User: The target is TdcF, a bacterial protein. The site is made mostly of loops, with a few helical residues, and the binder is an antibody Fv.

Target sequence: MVFISGQLPINPATGEMPEGVSAQTEQSLKNLEAILNEAGCTFDNVVKSTCYLADMSYFGEMNAVYGKYFKGDYPARAAFAVKELPKKALVEIEMIAAK

Starting heavy chain (HC) and light chain (LC): VH: EVQLVQSGAEVKKPGASVKVSCKASGYTSTEYYIYWVRQAPGQGLEWIGEIFPKNGKANFNEKFKSRATLTVDTSTSTAYLELSSLRSEDTAVYYCARGSNLTYWGQGTLVTVSS VL: DIQMTQSPSSLSASVGDRVTITCKASQNIDDFLAWFQQKPGKAPKGLIYSASSLESGVPSRFSGSGSGTDFTLTISSLQPEDFATYYCQQDLLSALTFGQGTKVEIK

Predicted structure:
């Protein structure tokens, strides 16, 4: 079991968050991909994900990007809005993977 | 790259209102926060609030929330801070800023409140 | 709200000196701490993000350390262009707060 902390959409090379829900979702998923790969996993190994949103109205844009990273069975997922995310992020994603 | 250009200096009497503009140029989206920060002469930086243009929702420092209004005109890429019931202690340079690390700052707008 | 307390409020130093400025948060902010430099008549400029990461173009004589509640900005060898006011700022919560500032003056 690999437990991956929630990934804020911060570009690790620049410290910047991209603007917009879609761009932030992409960045969070790339950050997750890097951690998965370091652990010898891919998105195919993900069994649980949790998607935190700054507002539920962002769900459609988040989901459109999220879906591109899964080719077959989707992991168990929770998605919900929170009062606020660190650094005023629009999205944060955490995952659990199994080898 | 984002450039932020603010409106010019203002002189106001106590009890009046002021409206400071902050126009963004360059490539921008509506899915970003615009922050407002002020600095009284010889003093530190004080956060006033921020607004998210896509939905128009704003958050305020409690100190200002009864007197401050934040708006955005997305058609002109211009954010506005309006501060009412001005007092002499509101004399400050008012900045707008943008970017997740407050990377882009306007040039500042001096508001002088004199009795 | 999270209160940010800097010390000292001012200091005098000579070119070449090692300068240390501290910042304390009223509650745990993990590494959501930035440092800014401001020169008279100018907007603040970012130096450090995430407590210890240098902004692009910032000289390596600047460094940041700490996590949780206690943070330090260090200038290893002060240069003439470093005489300025420095602010810490937390960006964990929406109620962004700055330290009161530390003015670094020539001795």
């Amino acid at each position: 079991m690999v437990f991956i902390s929630g990934q804020l959409p911060i570009n690790p090379a620049t410290g910047e968050m991209p603007e917009g829900v879609s761009a932030q979702t992409e960045q969070s998923l790339k950050n997750l991909e890097a951690i998965l790969n370091e652990a010898g996993c891919t998105f195919d190994n993900v069994v649980k994900s949790t998607c935190y949103l700054a507002d539920m109205s962002y769900f459609g844009e988040m989901n459109a990007v999220y879906g591109k990273y899964f080719k077959g069975d989707y992991p168990a997922r929770a998605a919900f809005a929170v009062k606020e995310l660190p650094k005023k992020a629009l999205v944060e994603i955490e995952m659990i993977a199994a080898k | 790259e984002v450039q932020l250009v603010q409106s010019g200096a203002e002189v106001k009497k106590p009890g009046a209102s002021v409206k400071v503009s902050c126009k963004a140029s360059g490539y921008t989206s509506t899915e970003y926060y615009i922050y407002w920060v002020r600095q009284a002469p010889g003093q530190g930086l004080e956060w006033i609030g921020e607004i998210f243009p896509k939905n128009g929702k704003a958050n305020f420092n409690e100190k200002f929330k009864s007197r401050a209004t934040l708006t955005v005109d997305t058609s002109t890429s211009t954010a506005y801070l309006e501060l009412s019931s001005l007092r002499s202690e509101d004399t400050a340079v008012y900045y707008c800023a943008r970017g997740s690390n407050l990377t882009y700052w306007g040039q500042g707008t001096l508001v002088t409140v004199s009795s | 709200d999270i209160q940010m307390t800097q010390s000292p409020s001012s200091l005098s130093a000579s070119v070449g000196d090692r300068v240390t400025i501290t910042c304390k948060a009223s509650q745990n902010i993990d590494d959501f701490l930035a440092w800014f430099q401001q020169k008279p008549g100018k907007a603040p400029k970012g130096l450090i993000y995430s407590a210890s990461s240098l902004e692009s173009g910032v000289p390596s004589r600047f460094s940041g350390s700490g996590s949780g509640t206690d943070f330090t900005l260090t200038i290893s060898s002060l240069q003439p262009e470093d005489f300025a006011t420095y602010y810490c700022q937390q960006d964990l919560l929406s109620a962004l707060t700055f330290g009161q500032g530390t003015k670094v003056e020539i001795k």

How do they meet?

Advisor: The structures and outcomes here come from prediction rather than measurement, so real binding may differ. Numbering runs sequentially along each chain, without an antibody scheme.

LC F32, D91 and L92 gather around target K87, while HC Y33, HC E50 and LC S94 meet target K88. The target loop from T14 to G20 runs past LC Y49, CDR-H3 and CDR-H1. This design begins as the current lead.

User: Step 1 is LC F32E, in CDR-L1. What happens?

Advisor: It is predicted to weaken binding greatly. The phenylalanine rests against target L8, P86 and K87, whereas the glutamate variant cannot be placed reliably. A charge probably suits this largely nonpolar patch poorly, even beside a lysine.

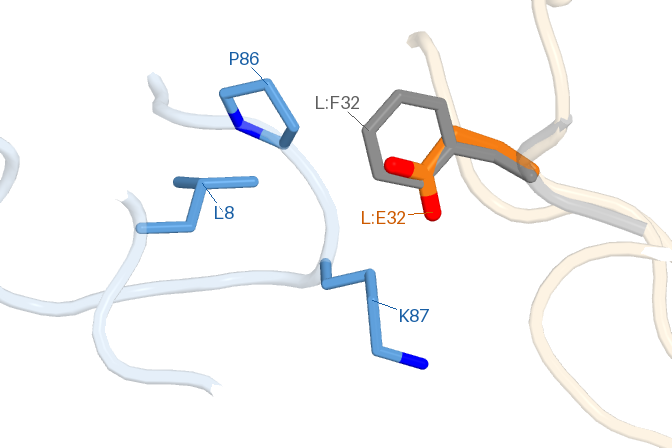
LC F32E, overlaid on the earlier pose near target L8, P86 and K87, with the old side chain gray, the new one orange and target residues blue. The close-ups each come from a single predicted structure, whose polar contacts are dashed; some don't hold up in repeat predictions, and the text doesn't count them.

User: What about LC L92V, in CDR-L3?

Advisor: This edit is expected to reduce affinity. Leucine lies against target P86 and forms a backbone hydrogen bond with target K87. Valine only grazes them, perhaps because its shorter, beta-branched side chain seats the loop less well.

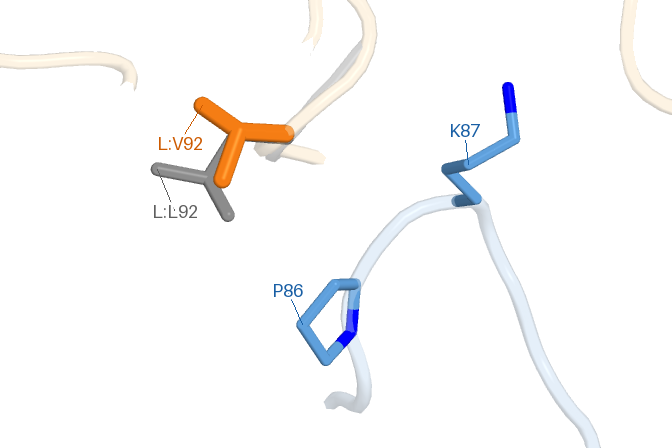
LC L92V beside target P86 and K87.

User: Step 3 combines HC K57N and N101Y with LC Y49T and L92V. How does it fare?

Advisor: Predicted binding is far weaker, and no dependable pose emerges. The edits put at risk HC K57's salt bridge to target D55, HC N101's hydrogen bonds to target G15 and K87, and LC Y49's packing. LC L92V is unfavorable alone, but the others' shares are unknown.

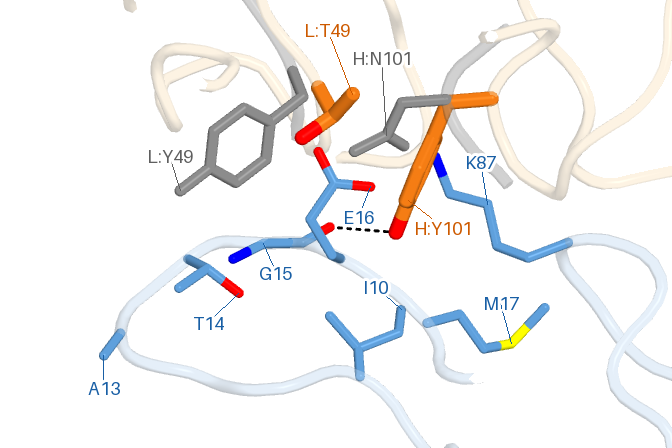
HC N101Y and LC Y49T near target T14, G15 and K87.

User: And LC Y49N, in the framework?

Advisor: It is expected to enhance affinity, and this variant becomes the current lead. Tyrosine simply leans on target T14 and G15. Asparagine keeps the G15 contact and hydrogen-bonds to the T14 backbone, suggesting that a compact amide suits this loop's exposed main chain.

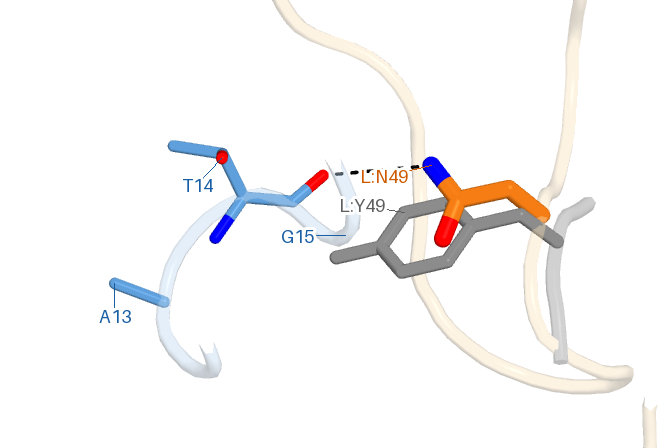
LC Y49N beside target A13, T14 and G15.

User: Step 5 pairs HC Y33F with LC L92N. What follows?

Advisor: The pair is predicted to weaken binding. In CDR-H1, HC F33 still touches target K88. LC N92 keeps the backbone bond to target K87 but gives up the packing against P86. That loss echoes step 2 and may matter, though neither edit is isolated.

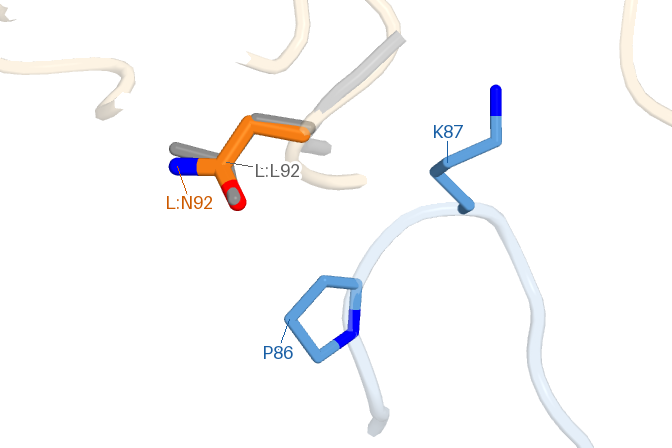
LC L92N beside target P86 and K87.

User: What of HC F52R with LC I29V, N49Y and L93F?

Advisor: Expected affinity falls sharply. In CDR-H2, HC R52 trades contact with target Y58 for E19 while keeping L90. Restoring LC Y49 removes the hydrogen bond to target T14, and HC E31 loses its bonds to target G20 and V21. LC positions 29 and 93 make little or no contact either way. Several losses may add up.

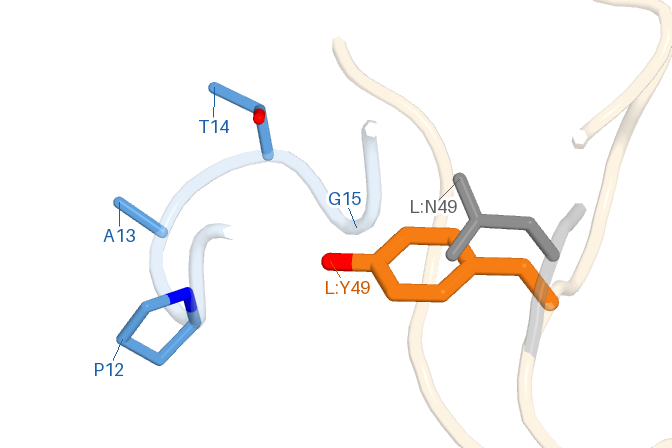
LC N49Y beside target P12 through G15.

User: Step 7 brings HC Y33T and R98G with LC L93M and S94Y. What is the result?

Advisor: These edits are expected to reduce affinity. The smaller HC residues give up packing against target K88 and a salt bridge to target E19, and HC E50 loses its bridge to K88. LC Y94 adds packing against target E84, which LC M93 only skims, but this apparently cannot compensate.

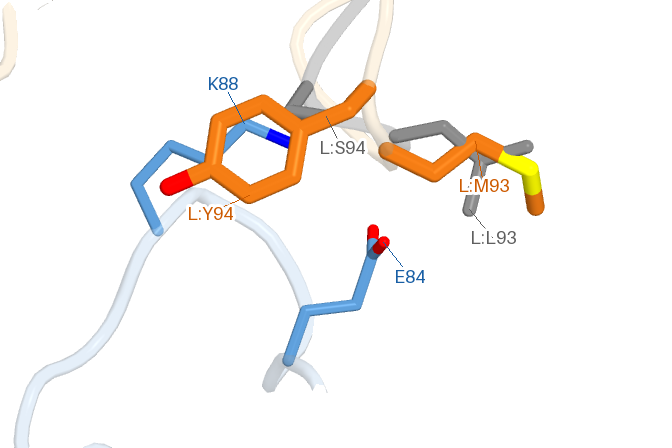
LC S94Y and L93M near target E84 and K88.

User: How about HC Y33S with LC N49Y, D91N and S94V?

Advisor: The set is predicted to weaken binding severely. In the current lead, these positions engage target K88, T14, K87 and E84. The variant has no trustworthy pose, so its contacts offer no explanation, though removing the charge that LC D91 pairs with target K87 is a plausible contributor.

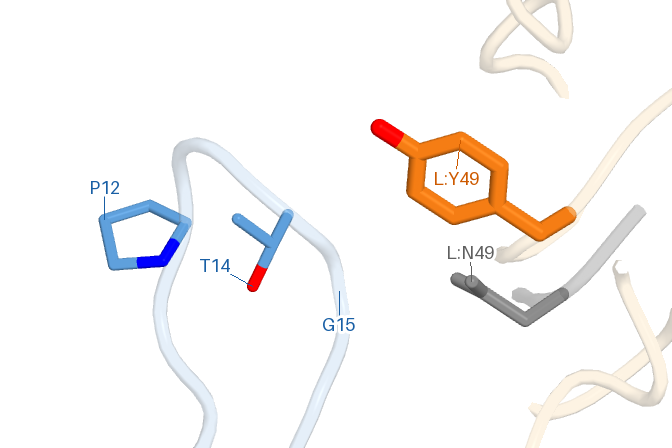
LC N49Y near target P12, T14 and G15.

User: Step 9 is LC S53L with LC L93F. What do they do?

Advisor: Together they are predicted to strengthen binding, and both enter the current lead. In CDR-L2, serine makes no steady contact, while leucine reaches target T14. LC position 93 only brushes target E84 before and after. Added nonpolar packing could explain the gain, but the credit belongs to the pair.

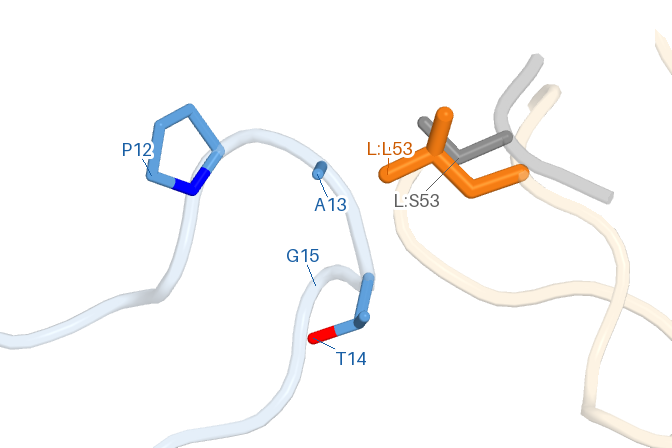
LC S53L beside target P12 through G15.

User: And HC Y33W and P53V with LC F32Y and A95P?

Advisor: This combination is expected to enhance affinity, so all four carry forward. HC W33 keeps the packing against target K88 and adds a hydrogen bond to its backbone, as an indole NH can. LC Y32 preserves the aromatic contact with target L8, P86 and K87.

HC V53 and LC P95 make no steady contact, though they may alter loop shape. Meanwhile, LC S94 shifts a hydrogen bond from target E84 to K88, and HC S100 loses its bonds to target M17 and K87. No single edit can be credited.

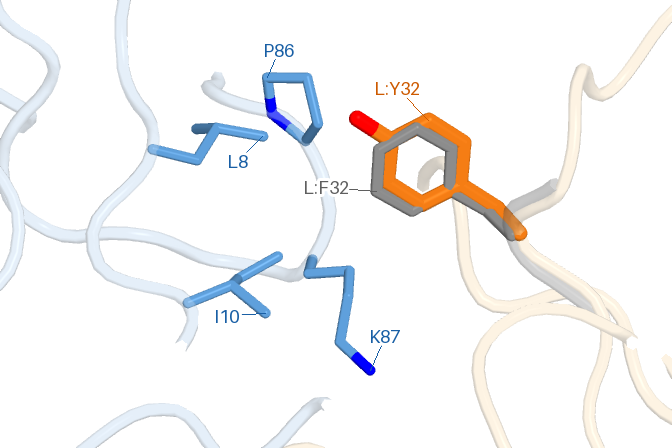
LC F32Y among target L8, I10, P86 and K87.

User: Step 11 makes HC E31N and N59E. How does it compare?

Advisor: Predicted binding weakens. HC N31 removes a like-charge pairing with target E61 but loses the packing and hydrogen bond to target V21. In CDR-H2, HC E59 gains a salt bridge to target K88 yet sits near the negative target E84. The costs seem to outweigh the gains.

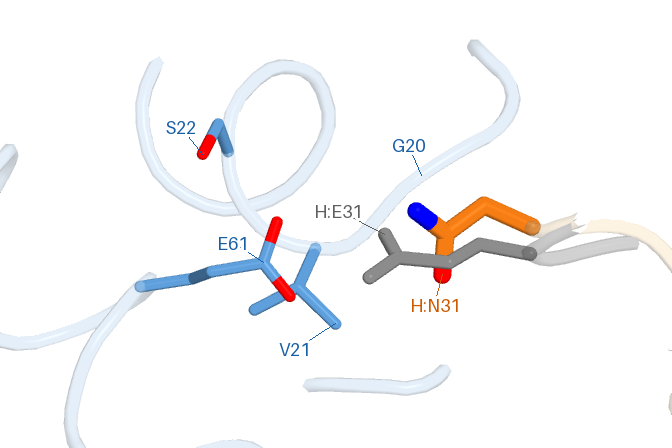
HC E31N near target G20, V21 and E61.

User: What comes of HC E31R and Y35D with LC L92E and F93H?

Advisor: They are expected to reduce affinity greatly. HC R31 bridges to target E61 and HC D35 to target K88, but HC K54 loses its own bridge to E61. The hydrogen bonds to target G20 and V21 disappear, as does LC L92's packing against target P86, while LC H93 stays peripheral. New charge pairs appear to be poor substitutes for that close fit.

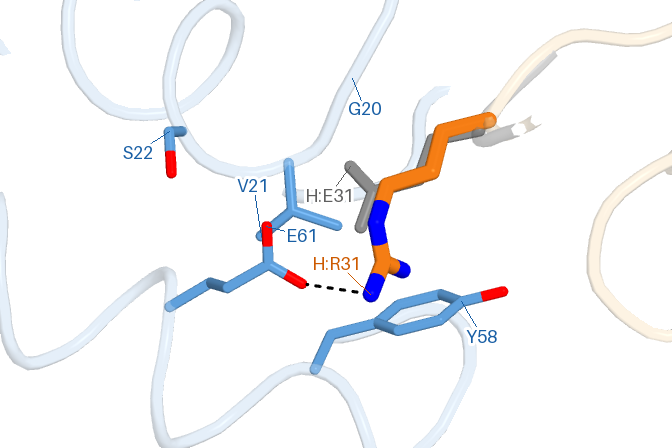
HC E31R near target G20, V21, Y58 and E61.

User: Step 13 has HC E31S, Y32S and N55T with LC L53P. What is predicted?

Advisor: A large drop in affinity is expected. HC S31 lacks the bonds to target G20 and V21, HC T55 lacks the one to target Y58, and LC P53 loses an already faint contact. HC S32 still meets target E19, but HC R98's salt bridge there is gone. The cost is probably spread across these losses.

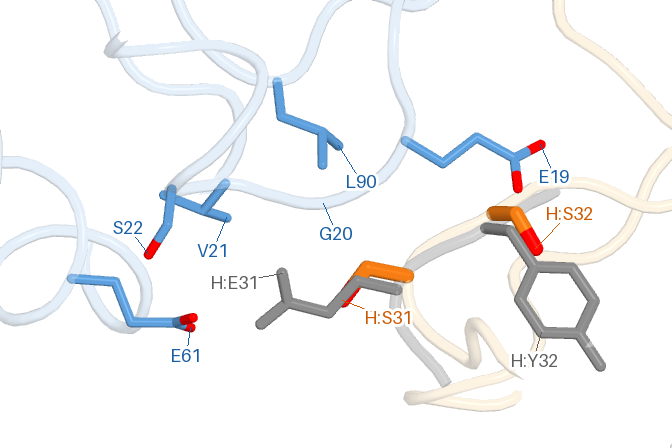
HC E31S and Y32S near target E19, G20 and V21.

User: What does LC E55I do alone, in CDR-L2?

Advisor: It is predicted to weaken binding. The glutamate sits near the like-charged target E16. Isoleucine makes no steady contact, and LC L53 settles against target A13 and T14. These changes look harmless or helpful, so the contacts do not explain the result.

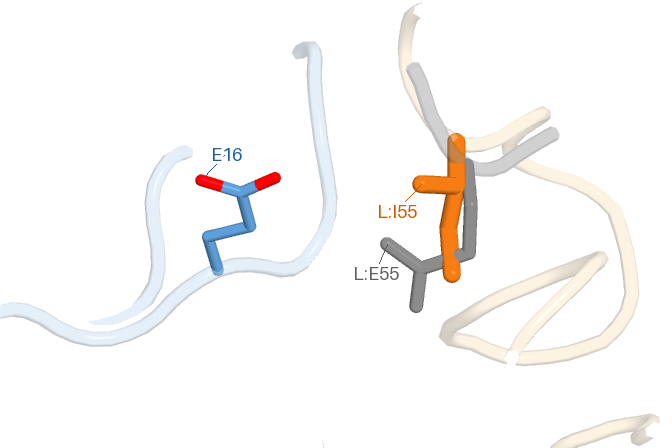
LC E55I beside target E16.

User: Step 15 is LC D91Y with LC F93H. How does that go?

Advisor: Modelled binding is much weaker. LC Y91 still lies against target K87 but has neither the aspartate's salt bridge nor its backbone hydrogen bond. LC position 93 hardly engages the target either way, so losing the lysine's acidic partner is the likelier cause, though it is not isolated.

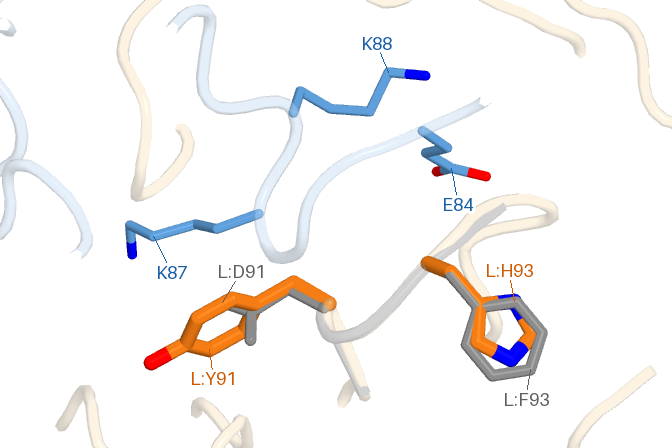
LC D91Y and F93H near target E84, K87 and K88.

User: And HC G99F with LC S50D?

Advisor: The pair is expected to reduce affinity steeply. LC position 50 goes from grazing target G15 to a salt bridge with target K87, while HC position 99 loses its light touch on target E19. HC Y32 and S100 lose packing against target E19 and M17, and HC W33 loses its hydrogen bond. A bulky ring replacing glycine may distort CDR-H3.

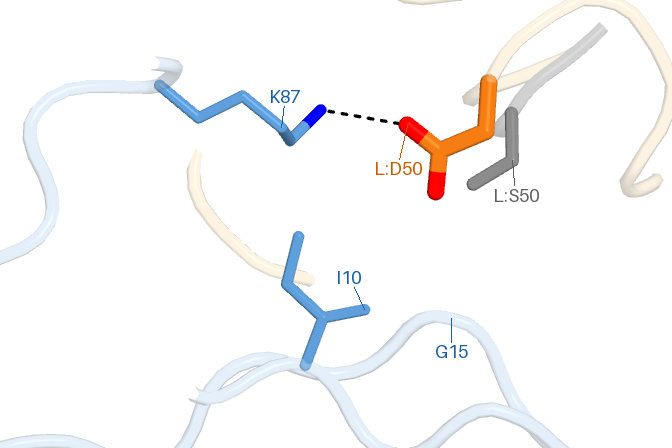
LC S50D near target I10, G15 and K87.

User: Step 17 joins HC E31R and N101I. What is the effect?

Advisor: These edits are predicted to weaken binding greatly. HC R31 again takes over target E61 from HC K54 and loses target V21. HC I101 rests against target E16, but its nonpolar side chain cannot make asparagine's hydrogen bonds to target G15 and K87. Either edit could contribute.

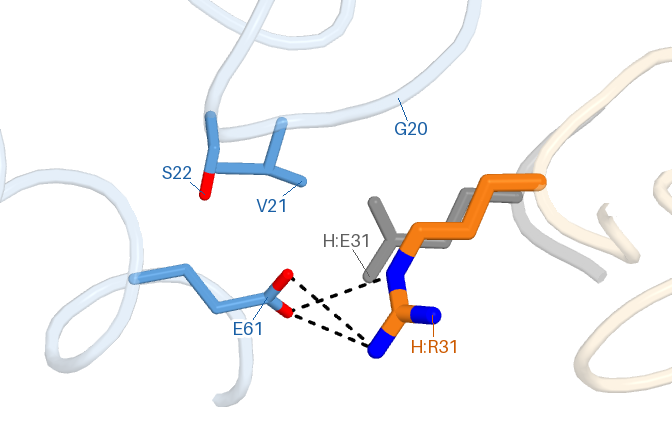
HC E31R beside target G20, V21, S22 and E61.

User: What about LC S50N, L53V, L92A and F93Y?

Advisor: Expected affinity declines. LC N50 gains a hydrogen bond to the target G15 backbone, LC V53 contacts target T14, and LC Y93 remains marginal. However, LC A92 loses leucine's hold on target P86 and K87, which plausibly outweighs those additions.

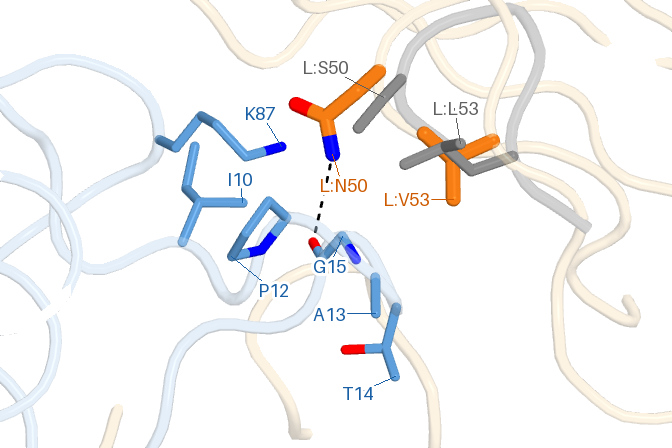
LC L53V and S50N near target T14, G15 and K87.

User: Which design is best overall, and what does this target want?

Advisor: The step 10 design is best, with predicted binding far stronger than at the start and a confidently modelled interface. It carries HC Y33W and P53V, plus LC F32Y, Y49N, S53L, L93F and A95P.

Final sequences: VH: EVQLVQSGAEVKKPGASVKVSCKASGYTSTEYWIYWVRQAPGQGLEWIGEIFVKNGKANFNEKFKSRATLTVDTSTSTAYLELSSLRSEDTAVYYCARGSNLTYWGQGTLVTVSS VL: DIQMTQSPSSLSASVGDRVTITCKASQNIDDYLAWFQQKPGKAPKGLINSASLLESGVPSRFSGSGSGTDFTLTISSLQPEDFATYYCQQDLFSPLTFGQGTKVEIK

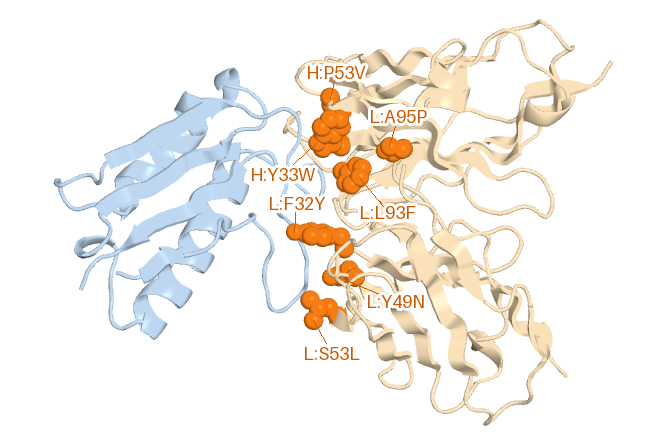
The final complex, with the target pale blue, the binder pale orange and side chains that differ from the start as orange spheres.

The predictions favor surrounding target K87 and K88 with both acidic partners and packing. For K87, that means LC D91, hydrogen bonding from HC N101, an aromatic ring at LC 32, and leucine at LC 92 against neighboring target P86. For K88, it means HC E50 and an aromatic at HC 33, tryptophan in the best design.

They also favor polar groups that reach the target's backbone, with LC N49 at target T14 and HC E31 at target G20 and V21, alongside salt bridges from HC R98 to target E19 and HC K54 to target E61.

They disfavor glutamate at LC 32, valine at LC 92 and isoleucine at LC 55. Replacing HC E31, HC N101 or LC D91 also fares poorly, though only combined edits show it. Above all, they argue against gaining a salt bridge at the expense of existing packing and backbone hydrogen bonds.